Mutational analysis of a minibinder against a Clostridium HAD family hydrolase

The site on this Clostridium HAD family hydrolase sets acidic side chains beside tyrosine rings and a loop with exposed backbone groups. A binder has to cover this mixed surface while compensating the polar groups for the water it displaces. Here a 73-residue helical minibinder is mutated, each design being made from and compared with the best so far, called the reference. All structures and effects on binding come from computation, not experiment.

Target sequence: MIKGILFDWHGVLVENNSNNDETIKSIYNMLLQNTAEEDEIIEIVTSYKKYEPLWEMLPVLKKYFKMCVVNNGPKATFKYWDQYYGYSEFMDFVNSEIEGVEKPQPEIYKIACKRIGVDPSEVIYMDDSFGFPEETEKLNMKFIHWSTTKDGFMEFKKYLNEHTEVQI

Starting binder sequence: MSLEEILQAILAILKAQAKAVRALMAEKREESEENGGNGENEEEEAELARILRSLREAIRAVLVALFEVRRRQ

In the starting complex, binder helix 2 supplies most of the interface. Its R56 forms a salt bridge with target D39 and touches E37, while its R60 pairs with target E38 and lies against I42. Binder I59, L63 and V64 rest on target D39, E43 and Y84, respectively, and binder F67 sits against target T46, Y84 and Y85. From helix 1, binder K15 forms a salt bridge with target E43.

The binder with K19G and R71Q should bind more avidly than the starting design. Position 19, in helix 1, makes no lasting contact before or after. In helix 2, Q71 replaces an unengaged arginine, hydrogen bonds to the backbone of target Y48 and K50, and lies against K49. Nearby, binder R70 gains a bond to the target T46 backbone and contact with S47, and the binder Q73 backbone bonds to target K49, although packing on target E37 and by binder V64 recedes. The new bonds plausibly explain the gain, but neither mutation is tested alone. Both are carried forward.

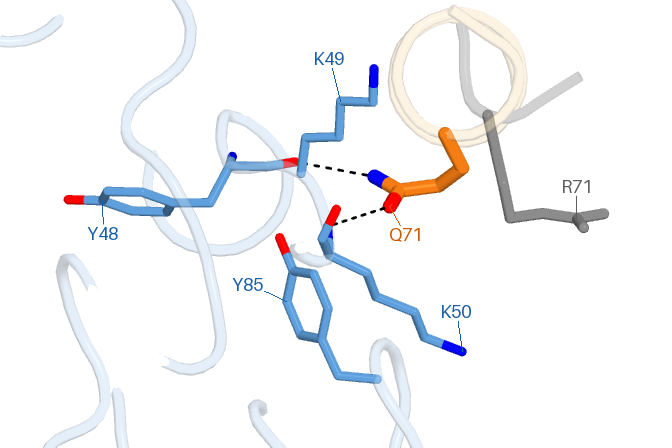
R71Q beside target Y48, K49, K50 and Y85, with the old side chain gray, the new one orange and target residues blue. In every panel, a dashed line is a polar contact in that particular model; the text counts only contacts that most of the models share.

The F67L and R70T variant shows a large loss of predicted affinity. In the reference, these helix 2 residues cover the target tyrosines and bond to the target T46 backbone. The variant cannot be placed reliably, so its contacts are unknown, but two shorter side chains may fail to span that surface.

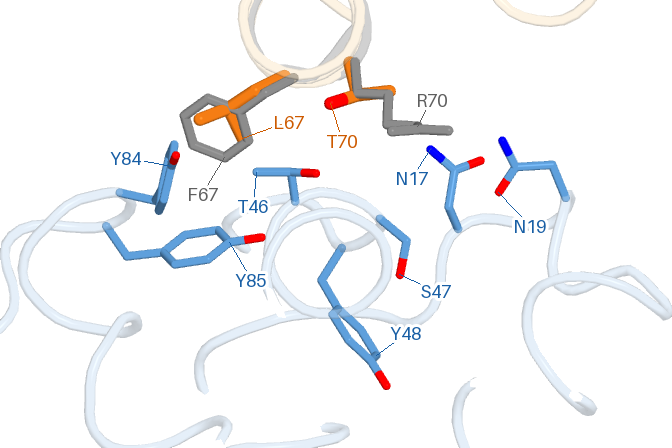
F67L and R70T laid onto the reference pose, near target T46, S47, Y84 and Y85.

With F67L and Q71E, the modelled interaction loses much of its strength. No dependable binding geometry emerges. Leucine removes the ring that meets target Y84 and Y85, and glutamate lacks the amide hydrogens that glutamine can offer the target loop backbone. Either change could be responsible.

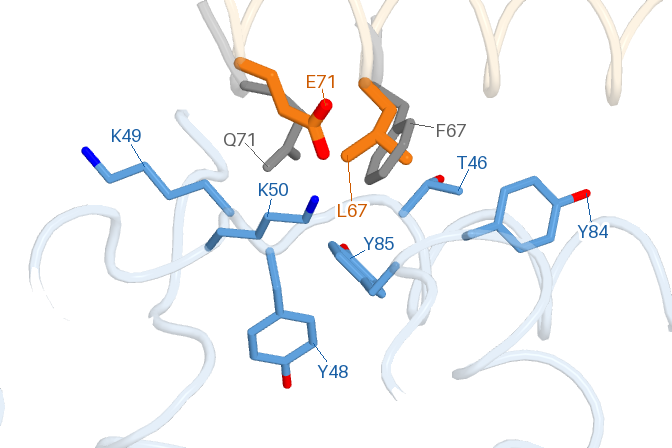
F67L and Q71E with target T46, Y48, K49, K50, Y84 and Y85.

The binder with R70E and Q71H is expected to bind far less avidly than the reference. Binder E70 bonds to target N17 instead of engaging T46 and S47. Binder H71 keeps the contacts with target Y48 and K49 but drops the K50 bond, and the bond from binder Q73 also disappears. A new salt bridge from binder R56 to target E40 apparently cannot make up for the thinner backbone network.

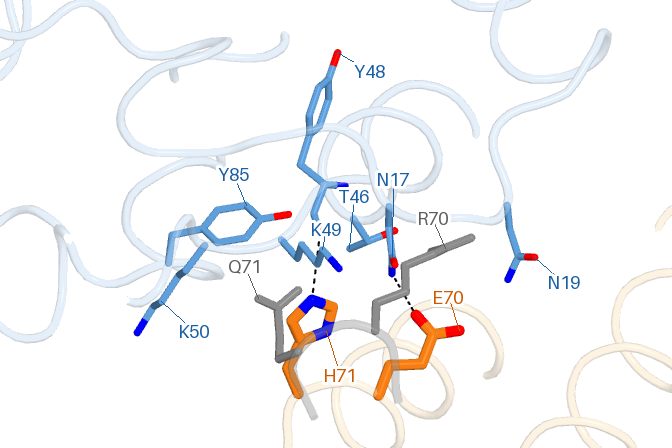
R70E and Q71H with target N17, T46, Y48, K49 and K50.

For F67W with Q71A, predicted affinity is roughly at parity, and the reference stands. Binder W67 preserves the phenylalanine's packing and adds hydrogen bonds to target Y85 and the Y48 backbone. Alanine gives up the target loop, and the contacts of binder R70 and Q73 go too, while R56, R60 and V64 gain packing. The gains and losses may simply cancel.

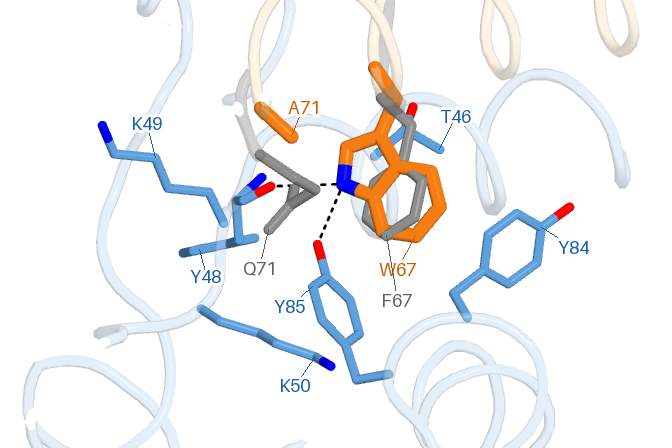
F67W and Q71A among target T46, Y48, K49, K50, Y84 and Y85.

The interaction made by the R56Y and I59D variant is predicted to weaken sharply. In the reference helix 2, R56 only grazes target E37 and D39, and I59 rests on target D39. The variant has no reliable pose. Removing a positive charge and adding a carboxylate beside this acidic patch probably creates repulsion.

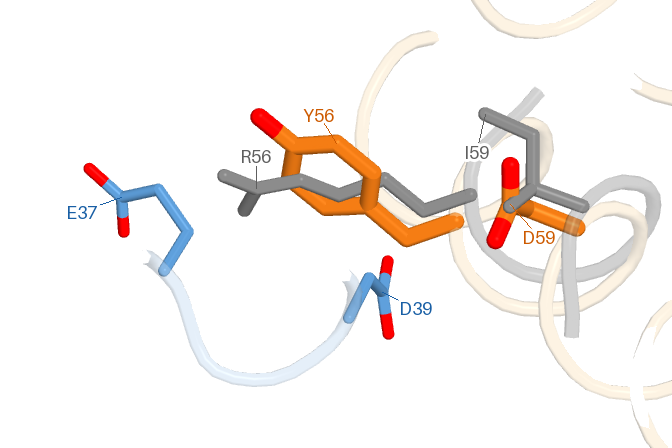
R56Y and I59D near target E37 and D39.

The binder with R60H and F67I should bind much less avidly. Reference R60 pairs with target E38 and D39 and touches I42, while F67 covers the target tyrosines. No trustworthy pose shows what replaces these contacts, but the result fits the other designs that put an aliphatic side chain at position 67.

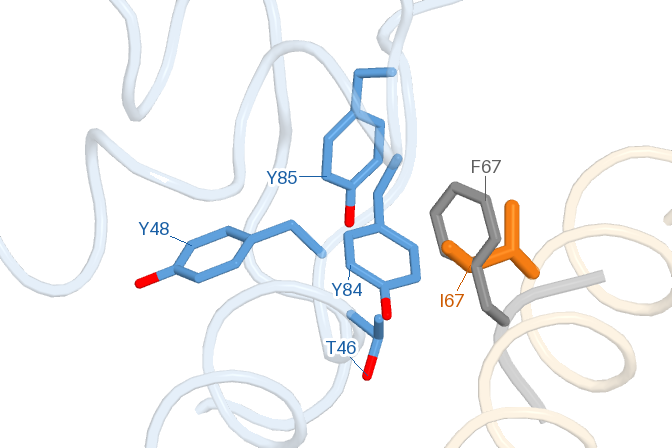
F67I with target T46, Y48, Y84 and Y85.

L3E with N38S leaves predicted affinity about level. Binder position 3, in helix 1, and position 38, in a loop, make no persistent target contact in either form, which is consistent with the neutral result. Neither mutation is retained.

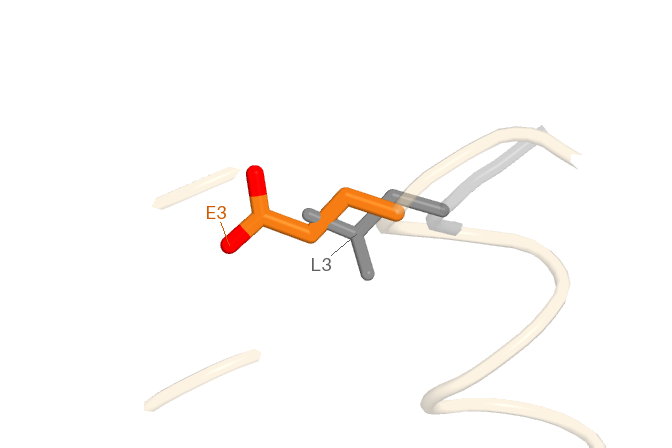
L3E, with no target residue close enough to be drawn.

With R22K and R56K, the computed interaction gains strength over the reference. In helix 1, K22 forms a salt bridge with target E37 where arginine had no stable contact. Binder K56, like its predecessor, only brushes target E37 and D39. The added charge pair is a likely contributor, although the two effects are not separated. This design becomes the reference.

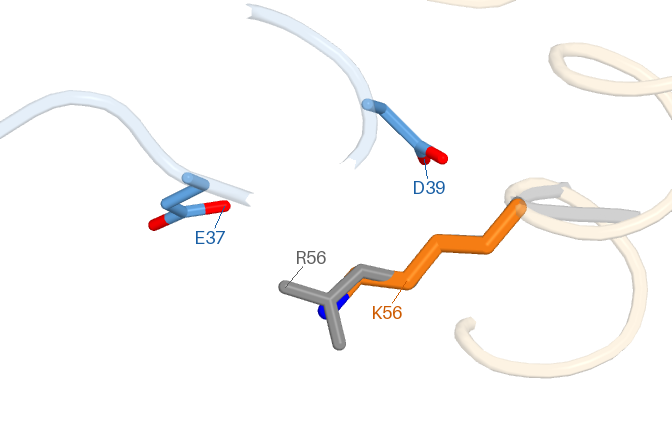
R56K beside target E37 and D39.

The binder with K15Y and I59T is predicted to bind far less avidly. Binder Y15 touches and hydrogen bonds to target E43 but cannot reproduce the lysine's salt bridge. Binder T59 still rests on target D39, with a smaller, more polar side chain. Lost charge pairing and reduced nonpolar surface may both matter.

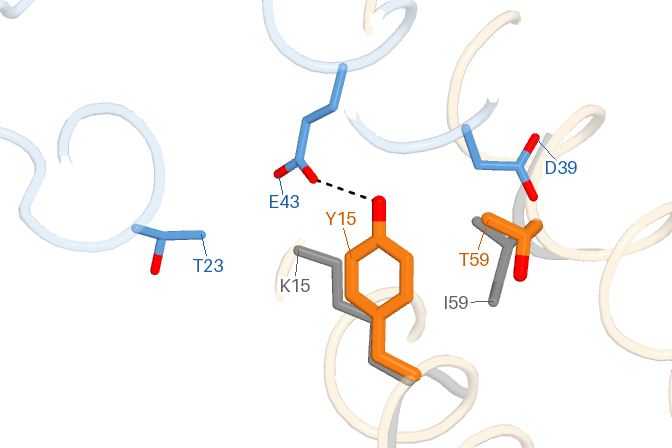
K15Y and I59T with target T23, D39 and E43.

The L63E and V64F variant suffers a large drop in predicted affinity. In the reference helix 2, L63 lies against target E43 and V64 scarcely reaches target Y84. The variant's placement is uncertain, but glutamate would face a like charge, and phenylalanine might crowd the tyrosine.

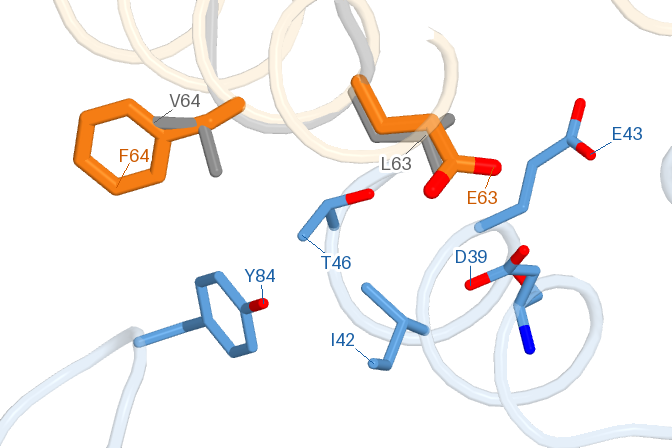
L63E and V64F laid onto the reference pose, near target I42, E43, T46 and Y84.

The interaction made by the L11G and R60N variant is computed to be much weaker. Glycine removes a marginal contact with target E43 and may destabilize helix 1. Binder N60 loses the salt bridges to target E38 and D39 and hardly meets I42, so it appears to supply neither charge pairing nor useful packing.

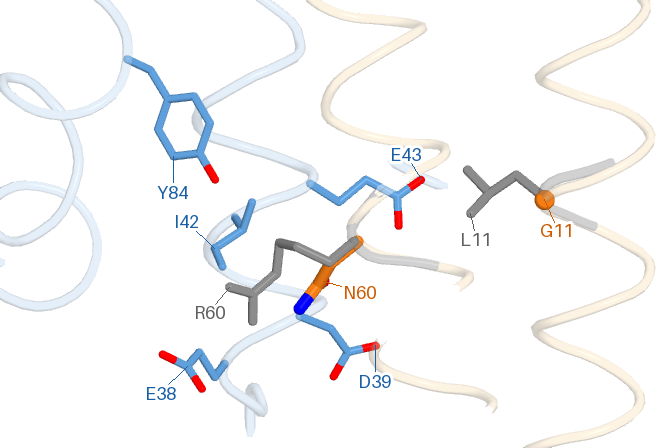
L11G and R60N with target E38, D39, I42 and E43.

The binder with K15N and L63H should bind far less avidly than the reference. Both original residues engage target E43, one through charge and the other through packing. Altering them together may release this part of the target helix, though the variant yields no pose firm enough to confirm it.

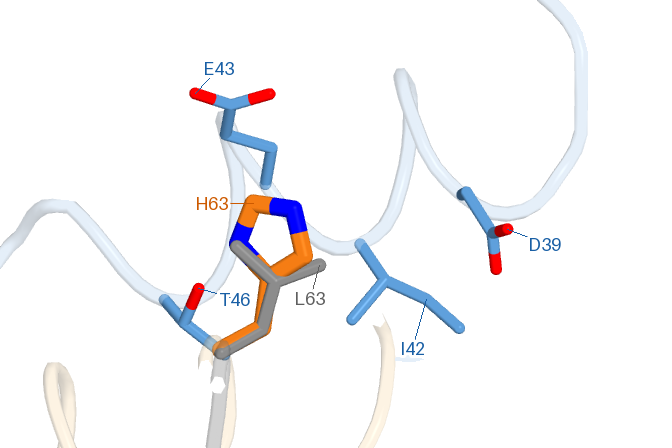
L63H laid onto the reference pose, near target D39, I42, E43 and T46.

R60H with Q71D brings a large predicted loss of affinity. Binder H60 stays against target I42 and bonds to Y84, but forfeits the salt bridges. Binder D71 abandons the loop backbone and sits near target E52, where repulsion is likely. Binder R70 also leaves target S47, and binder Q73 loses its bond.

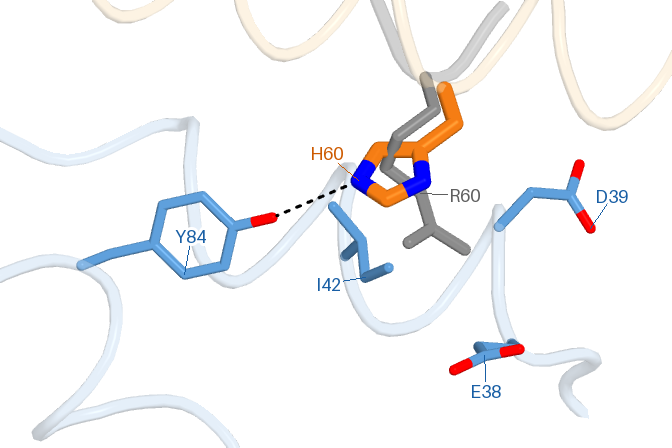
R60H with target E38, D39, I42 and Y84.

With K22R and R60I, the modelled interaction gains strength. The restored R22 keeps the salt bridge to target E37, so that contact is not specific to lysine. Binder I60 trades the arginine's salt bridges for packing against target D39 and I42, and binder L63 now reaches target I42 as well. Close nonpolar contact thus seems able to replace charge at position 60, and lost salt bridges alone are unlikely to explain the histidine and asparagine results. Both mutations enter the reference.

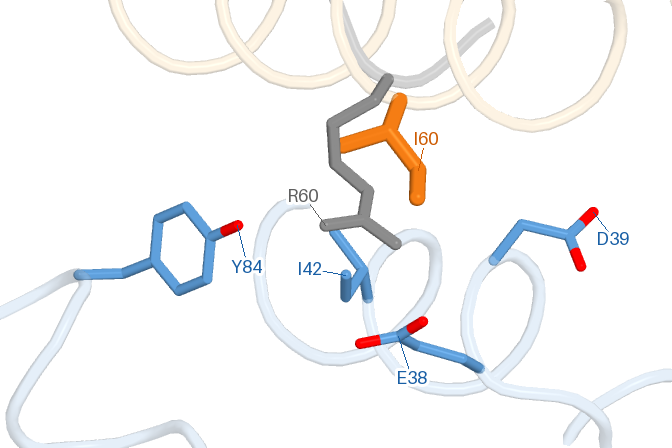
R60I with target E38, D39, I42 and Y84.

The binder with N38T and Q71N is expected to bind less avidly. Binder position 38 remains out of contact. N71 retains the glutamine's contacts with target Y48, K49 and K50, yet binder R70 and Q73 lose their hydrogen bonds. The shorter amide may reach the loop only by shifting its neighbours.

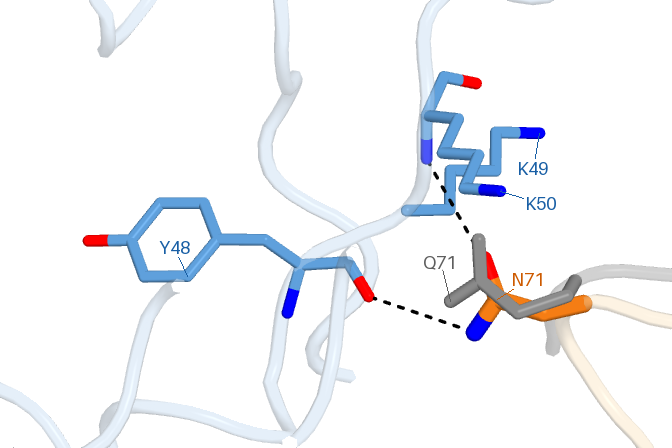
Q71N beside target Y48, K49 and K50.

The F67H and Q71A variant shows a loss of predicted affinity. Binder H67 keeps the ring contacts and bonds to the target Y84 backbone, but A71 again leaves the loop, and the bonds from binder R70 and Q73 vanish. Histidine seems to compensate less well than the larger tryptophan, although those two designs derive from different references.

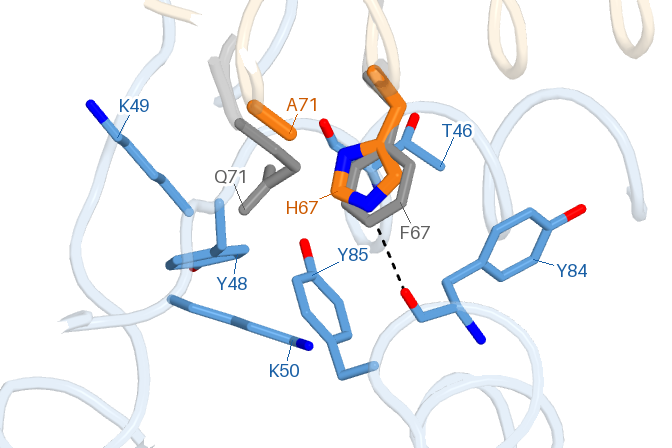
F67H and Q71A among target T46, Y48, K49, K50, Y84 and Y85.

The interaction made by the K15Q and V64I variant is predicted to lose strength. Binder I64 makes fuller contact with target Y84, but Q15 reduces the salt bridge with target E43 to a hydrogen bond, and binder R70 loses its bond to target T46. As with tyrosine, a neutral residue at position 15 appears to be a poorer partner for the carboxylate.

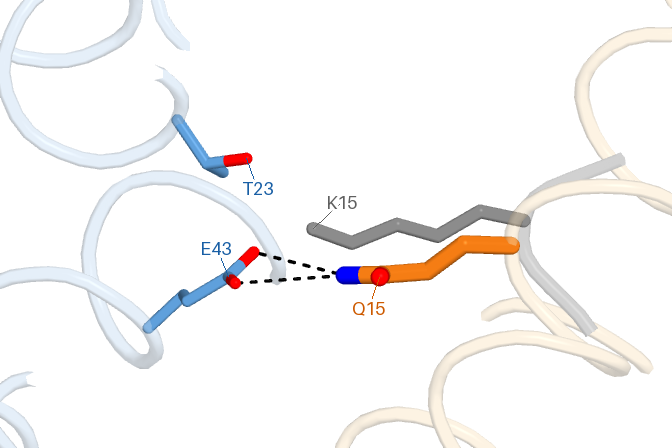
K15Q near target T23 and E43.

The best design overall is the one produced by K22R and R60I. It differs from the start by K19G, R56K, R60I and R71Q, and its predicted binding is far stronger. Its interface is modelled with confidence, and in this complex binder K56 joins R22 in pairing with target E37.

Final binder sequence: MSLEEILQAILAILKAQAGAVRALMAEKREESEENGGNGENEEEEAELARILRSLKEAIIAVLVALFEVRQRQ

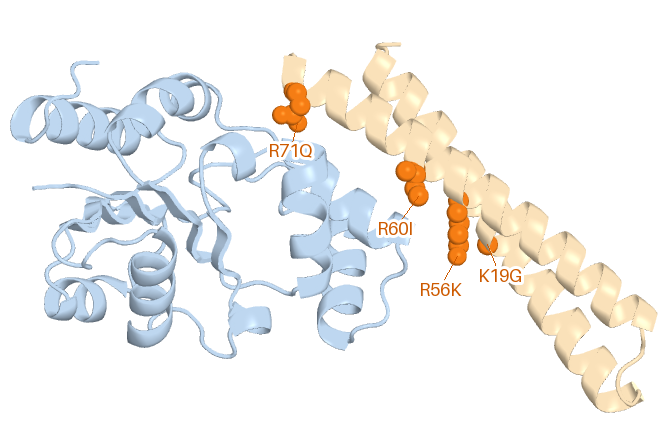
The final complex, with the target pale blue, the binder pale orange and side chains that differ from the start as orange spheres.

Because mutations come in pairs, preferences at single positions remain inferences. The predictions favor positive side chains facing the target's acids: lysine at binder position 15 for target E43, and lysine or arginine at 22 and 56 for target E37. They favor aliphatic residues at 59, 60 and 63 along the target helix bearing D39, I42 and E43, and a large aromatic ring at 67 against target T46, Y84 and Y85. At the end of helix 2, they favor arginine at 70 and glutamine at 71, which bond to the target backbone at T46, Y48 and K50. They disfavor acidic residues at binder positions 59, 63, 70 and 71, aliphatic replacements at 67, neutral residues at 15, and histidine or asparagine at 60.